Side-chain replacements in a minibinder against a GatB/YqeY domain-containing protein

The target was a GatB/YqeY domain-containing protein.

Target sequence: MDLVQQLNDDLKDAMKKGEKEKLSIVRMLKAGMMNEKVKLGHDLSDSEAVEVVNREIKQHKDSIEQFTAGKRDDLVKEQTKELDILKKYAPKQLSPAEVKKVVEETAKQLGTKSKSDFGKLMGAVMGKLKGKADGNDVKKAVNDTLS

Starting binder sequence: SIIEKLKKILEEYKKAGEEEKDKIIMEVYMYEYEIHQKVRKINDFELFARFYKLGKMEPEEAIEELIEIYKKLIQ

In silico complex, binder last:
């Protein structure tokens, strides 16, 4: 599954079908990935490309919270539409319960049981779940497992 | 400066054939992305609304509006 190639294909499809909202999101993601490539100094792996998508999703969620607090329902509506499109490009993320299961299994495999093992367990789980889980869910599950 | 680069891109866009326009517009999207991040950080919902409308504009108009948005950001 090559996210960059999917974006290239979807750009062509959206142009042919005149899907302006999808086209806008796809070009924004392509620009974000190019920006990330420049920062990293190499072509993006699939996991790195997914992280660009997930970052944009988080930024949209943050904007929605700000606009809700500012009572700008018009901006909330438009950002929500963009968020719905963005989510289609992220792999399905594991639920907090699924993350907890992976963390518990990894901790058993490594024999990690104390808080001093936080870095070891966190690193191992992040490697397994790169791009598949919310980092906050992973951190919470690791802390809970080692408490 | 970003303003000078966008003005140059706008002039190139006006002169280009359709195939060259596709390549030129990608450079605009890169600047649009960077400016978007700055617009998100300020607490100016009207400027954000202006930025959001860029996606509904024709490319020449969008580049002109992007320049004006950036001018407001740097005042």
């Amino acid at each position: 599954m090559d996210l960059v190639q999917q974006l290239n294909d979807d750009l062509k499809d959206a142009m042919k079908k005149g899907e302006k909202e999808k086209l806008s999101i796809v070009r924004m993601l392509k620009a974000g990935m190019m920006n990330e490539k420049v920062k990293l100094g190499h072509d993006l792996s699939d996991s790195e490309a997914v992280e660009v998508v997930n970052r944009e999703i988080k930024q949209h969620k943050d904007s929605i919270e700000q606009f809700t607090a500012g009572k700008r329902d018009d901006l909330v509506k438009e950002q929500t539409k963009e968020l719905d499109i963005l989510k289609k490009y992220a792999p399905k993320q594991l639920s907090p319960a699924e993350v907890k299961k992976v963390v518990e299994e990894t901790a058993k495999q490594l024999g990690t049981k104390s808080k001093s093992d936080f870095g070891k367990l966190m690193g191992a789980v992040m490697g397994k779940l790169k791009g598949k889980a919310d980092g906050n869910d992973v951190k919470k599950a690791v802390n809970d497992t080692l408490s | 400066s970003i303003i000078e680069k966008l003005k140059k891109i706008l002039e190139e866009y006006k002169k280009a054939g359709e195939e060259e326009k596709d390549k030129i517009i990608m450079e605009v999207y890169m600047y649009e992305y960077e400016i978007h991040q700055k617009v998100r950080k300020i607490n100016d919902f009207e400027l954000f609304a202006r930025f959001y409308k860029l996606g509904k504009m024709e490319p020449e108009e969008a580049i002109e509006e992007l320049i004006e948005i950036y001018k407001k950001l740097i005042q």

All structures and binding changes were computed rather than measured, and reflect how a predictive model judged each mutant's interface.

1. Gly55→Lys, in the binder's third helix, was predicted to improve binding over the starting design. The glycine had only grazed target Arg27, whereas the lysine lay against target Ser24 and formed a salt bridge with Glu82. Binder Tyr29 also gained a hydrogen bond to target Arg27, and binder Tyr52 switched its hydrogen bond from target Glu78 to Glu82. A long, positive side chain probably suited this acidic stretch of the target. The replacement was carried forward.

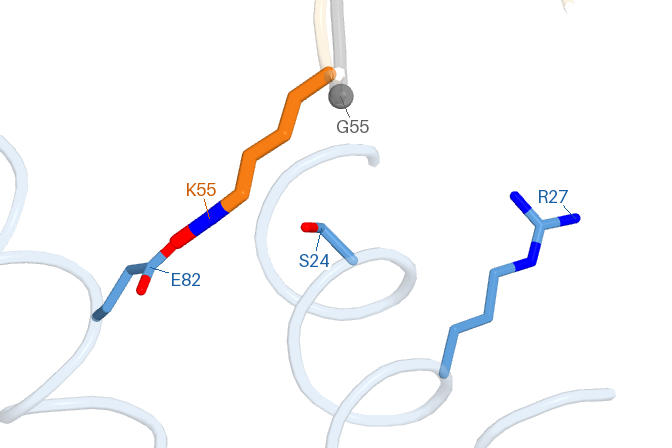
Gly55→Lys with target Ser24, Arg27 and Glu82; the old side chain is gray, the new one orange and the target's residues blue. Each close-up shows one of several predicted models, with close polar atoms joined by dashes; the text counts only contacts that most of the models share.

2. Glu46→Met and Ala49→Leu, made together in the third helix, scored far below the best design so far. Glu46 had formed a salt bridge with target Arg72, and Ala49 had lightly brushed target Arg72 and Leu75. The mutant could not be placed reliably on the target, so its contacts were unknown. Loss of the charge pair and crowding by leucine were both plausible causes, but could not be separated. Neither replacement was kept.

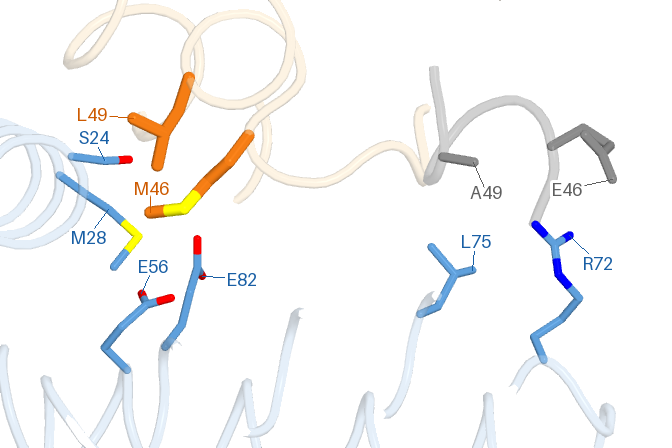
Glu46→Met and Ala49→Leu, superimposed on the earlier design's pose, with target Ser24, Met28, Glu56, Arg72, Leu75 and Glu82.

3. Tyr52→Phe, in the third helix, left predicted binding about the same. Removing the hydroxyl cost the hydrogen bond to target Glu82, and the ring still rested on that residue but no longer on Glu78. Binder Phe48 also lost its contact with target Leu75. The hydroxyl therefore appeared to contribute little, and the mutant was set aside.

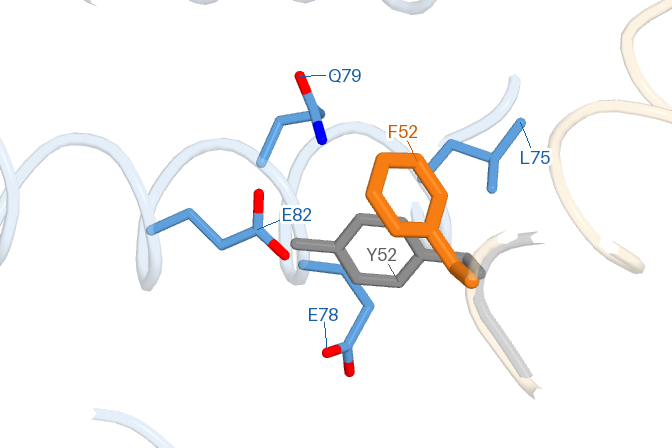
Tyr52→Phe with target Leu75, Glu78, Gln79 and Glu82.

4. With Gln37→Leu, in the second helix, the modelled interaction got weaker. The glutamine had made only a glancing contact with target Glu56, and the leucine found no lasting partner. Farther away, binder Phe48 lost its packing against target Leu75. These small changes did not clearly explain the result. Gln37 was retained.

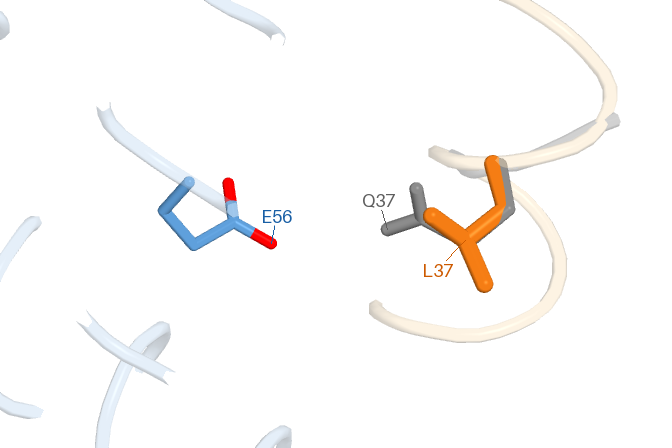
Gln37→Leu with target Glu56.

5. Tyr52→Gln scored above the best design so far. Like the tyrosine, the glutamine lay against target Glu78 and hydrogen-bonded to Glu82, although it no longer packed against the latter. Binder Phe45 gained a contact with target Leu75, and binder Lys55 a salt bridge with target Glu78. A slimmer, more flexible side chain may have let the third helix settle better against the target. Gln52 was carried forward alongside Lys55.

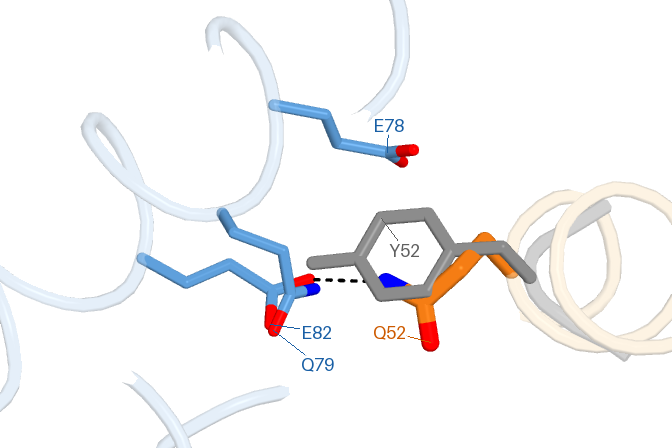
Tyr52→Gln with target Glu78, Gln79 and Glu82.

6. Glu32→Phe, in the second helix, made no appreciable difference to predicted binding. The glutamate had lacked a stable partner, while the ring reached target Met28. Binder Ile25 and Met26 gained contacts with target Arg27, and binder Tyr29 a hydrogen bond to target Ser24. On the binder's third helix, however, Phe45 parted from target Leu75, and Lys55 from target Ser24 and Glu78. Gains on one helix seemed to offset losses on the other, and Glu32 stayed.

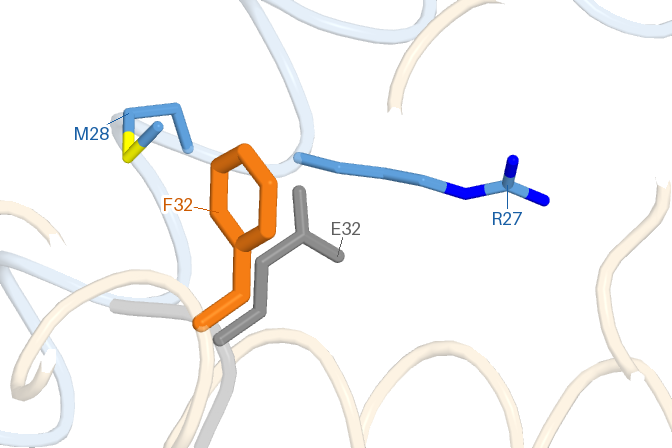
Glu32→Phe with target Arg27 and Met28.

7. His36→Leu and Gln37→Met, combined in the second helix, scored about level with the best design so far. Leu36 packed against target Met28, which the histidine had only skimmed, while Met37 gave up the glutamine's faint contact with target Gln59. Binder Glu32 gained a salt bridge with target Arg27, but binder Arg40 lost its hydrogen bond to target His60. These effects may have cancelled. Neither replacement was adopted.

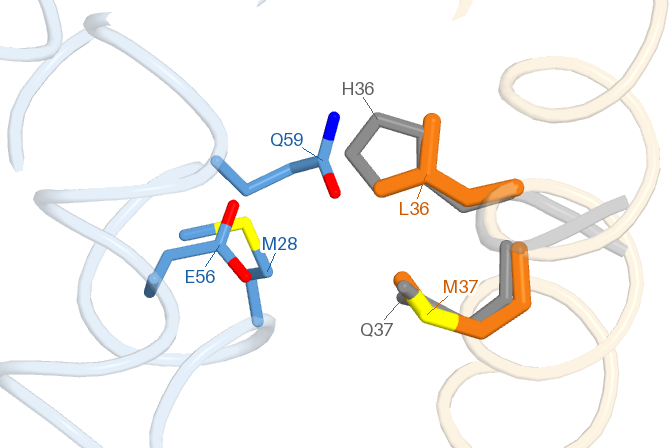
His36→Leu and Gln37→Met with target Met28, Glu56 and Gln59.

8. Tyr33→Leu, in the second helix, was predicted to impair binding. The tyrosine had stretched across target Met28, Ala31, Gly32 and Asn35, of which the leucine reached only Asn35. Alanine and glycine leave a shallow, open patch on a helix, and a broad aromatic ring probably covered it better than a shorter, branched side chain could. Tyr33 was retained.

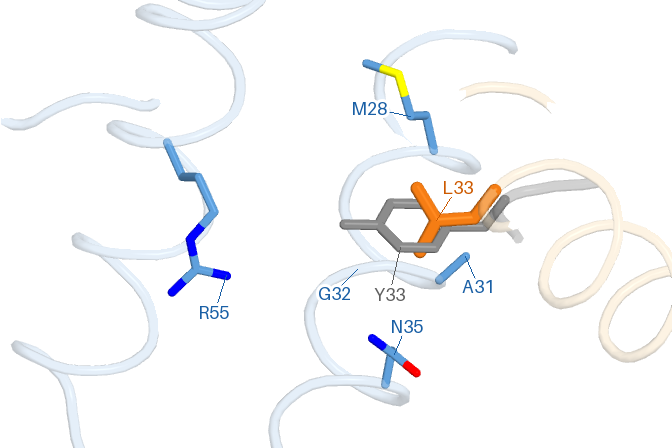
Tyr33→Leu with target Met28, Ala31, Gly32, Asn35 and Arg55.

9. After Gln52→Met, the modelled interaction was essentially unchanged. The glutamine's packing against target Glu78 and hydrogen bond to Glu82 gave way to marginal contacts with those residues and Gln79. As with phenylalanine, the hydrogen bond seemed dispensable. Glutamine's earlier advantage over tyrosine thus more likely came from shedding the rigid ring than from any special property of the amide. Gln52 remained.

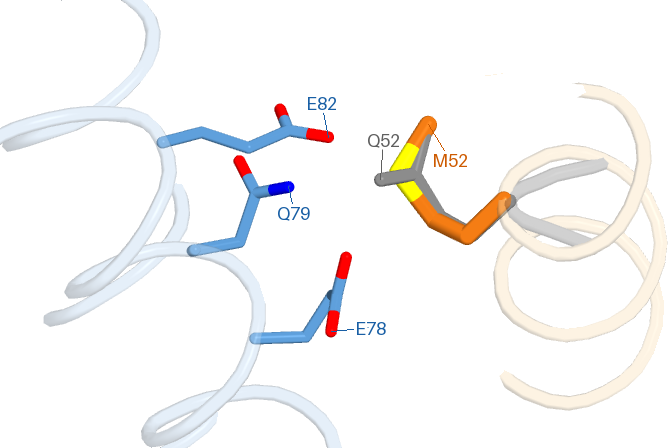
Gln52→Met with target Glu78, Gln79 and Glu82.

10. Ile25→Met in the second helix, together with Lys56→Asp in the third, made the modelled interaction stronger. Neither side chain at position 25 held a steady contact with the target, and both at position 56 merely brushed target Lys20. Binder Lys55 even lost its salt bridge with target Glu82, so the contacts did not explain the gain. A negative charge near target Lys20 might have eased repulsion, but neither replacement was made alone. Both were carried forward.

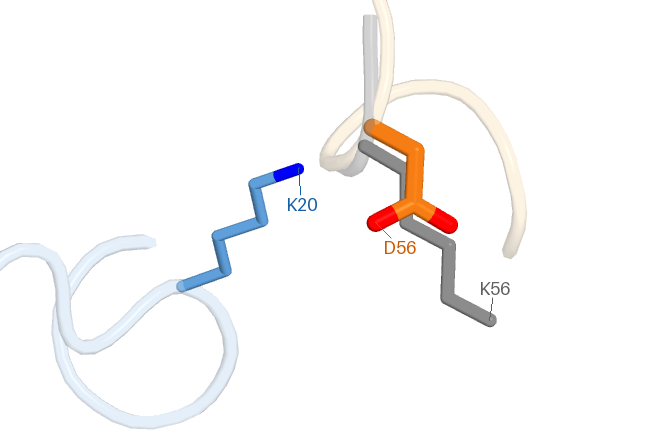
Lys56→Asp with target Lys20.

11. Arg40→Thr, in the second helix, scored below the best design so far. The arginine had formed a salt bridge with target Glu56 and hydrogen bonds to Gln59 and His60, while also lying against Gln59. The threonine only just reached target Gln66. Binder Tyr33 left target Asn35 to pack and hydrogen-bond with Glu56, and binder Met30 gained a backbone hydrogen bond to target Asn35. These adjustments apparently could not replace the reach and charge of arginine, which was retained.

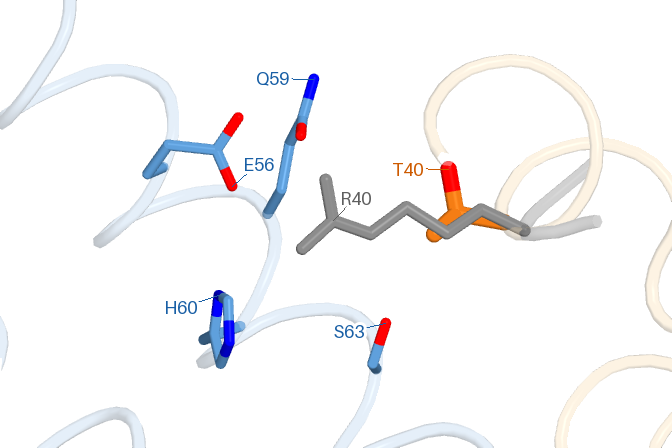
Arg40→Thr with target Glu56, Gln59, His60 and Ser63.

12. Tyr29→Trp, in the second helix, was predicted to leave binding much as it was. The tryptophan kept the tyrosine's packing against target Arg27 and extended to target Leu11, but lacked the hydrogen bond to Arg27. That arginine formed a salt bridge with binder Glu32 instead. The site seemed to accept either aromatic ring, with no net benefit from the larger one, and Tyr29 stayed.

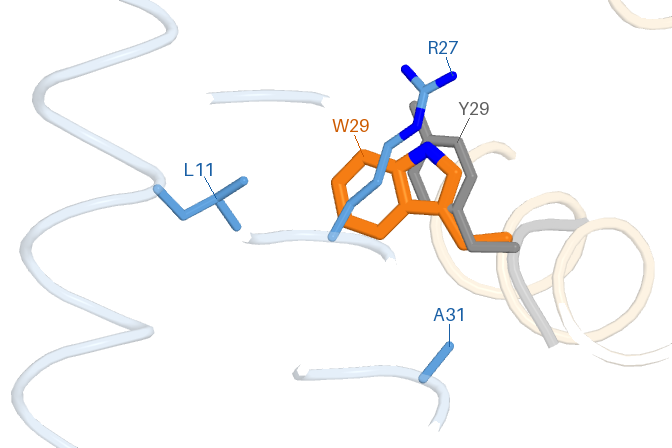
Tyr29→Trp with target Leu11, Arg27 and Ala31.

13. With Tyr29→Glu and Arg40→Gln together, the modelled interaction became far weaker. Glu29 still lay against target Arg27, with a salt bridge in place of the hydrogen bond. Gln40 kept the packing against target Gln59 but lost the arginine's polar links to Glu56, Gln59 and His60. New hydrogen bonds from binder Gln37 to target Glu56 and Gln59 evidently did not compensate. The threonine mutant suggested that losing Arg40 was part of the cause, though losing the ring at position 29 may also have mattered. Both replacements were discarded.

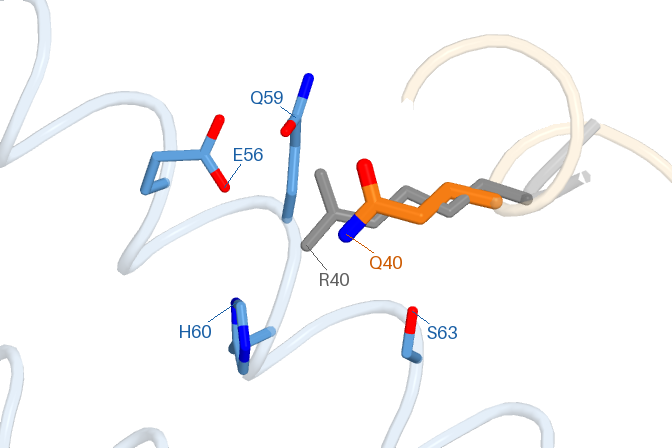
Arg40→Gln with target Glu56, Gln59, His60 and Ser63.

14. Asp56→Thr scored on a par with the best design so far. The aspartate's slight contact with target Lys20 disappeared, while binder Phe48 regained target Leu75 and binder Lys55 its salt bridge with target Glu82. A negative charge at position 56 thus seemed unnecessary. If this position had contributed to the gain in the tenth mutant, removal of the lysine was the likelier reason. Asp56 was left in place.

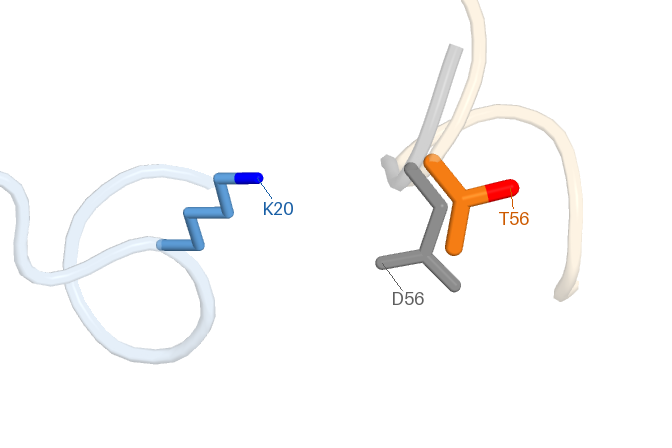
Asp56→Thr with target Lys20.

15. Glu46→Asp had little effect on predicted binding. Although shorter by one methylene group, the aspartate preserved the salt bridge with target Arg72. That arginine sat in a loop, and its long side chain could presumably adjust to either acid. The result was consistent with charge mattering more than length here, and Glu46 remained.

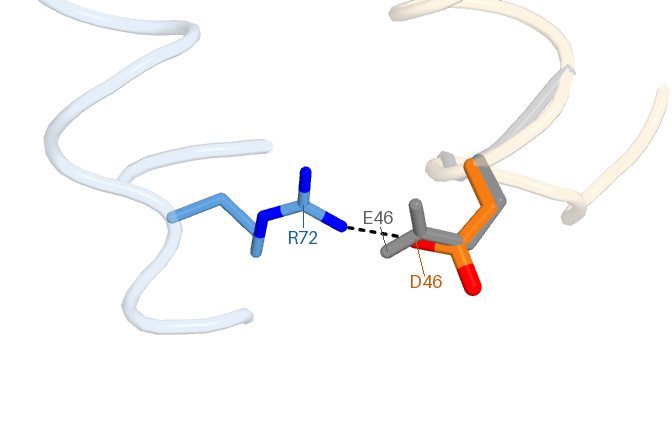
Glu46→Asp with target Arg72.

16. Gln52→Trp was predicted to impair binding. The tryptophan kept the hydrogen bond to target Glu82 and added packing against Glu78. Binder Phe45 gained a contact with target Gly70, and binder Phe48 one with target Leu75, but binder Arg40 lost its hydrogen bond to target Gln59. The bulky ring may have shifted the binder unfavorably despite the added contacts, in keeping with the apparent preference for flexible, nonaromatic side chains here. The replacement was not kept.

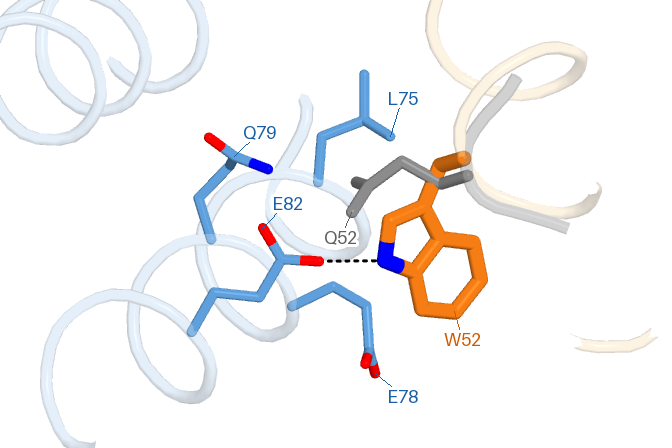
Gln52→Trp with target Leu75, Glu78, Gln79 and Glu82.

The best design overall was the tenth mutant, which carried Ile25→Met, Tyr52→Gln, Gly55→Lys and Lys56→Asp. It scored far above the starting design, and its interface was predicted with confidence.

Final binder sequence: SIIEKLKKILEEYKKAGEEEKDKIMMEVYMYEYEIHQKVRKINDFELFARFQKLKDMEPEEAIEELIEIYKKLIQ

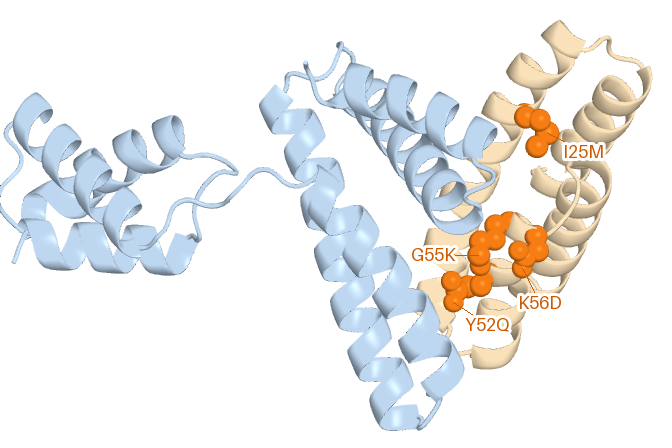
The final complex, with the target pale blue, the binder pale orange and the side chains that differ from the start as orange spheres.

On the binder's second helix, the predictions favored an aromatic ring at position 33, spanning target Met28, Ala31, Gly32 and Asn35, and arginine at position 40, reaching target Glu56, Gln59 and His60. Tyrosine or tryptophan served at position 29, against target Arg27. Binder Met26 and Met30 together covered target Lys30, Ala31, Met34 and Asn35, but were never varied.

On the third helix, binder Phe45 and Phe48, also never varied, met the patch around target Phe67, and either acid at position 46 paired with target Arg72. The predictions favored glutamine or methionine at position 52, near target Glu78 and Glu82, and lysine over glycine at position 55, which in the final model lay against target Ser24. Binder Met25 and Asp56 were favored as a pair despite making almost no contact, and threonine served about as well at position 56.

The changes to avoid, by these predictions, were a shorter, neutral side chain at binder position 40, leucine at 33 or 37, a bulky ring at 52, and the combination of methionine at 46 with leucine at 49.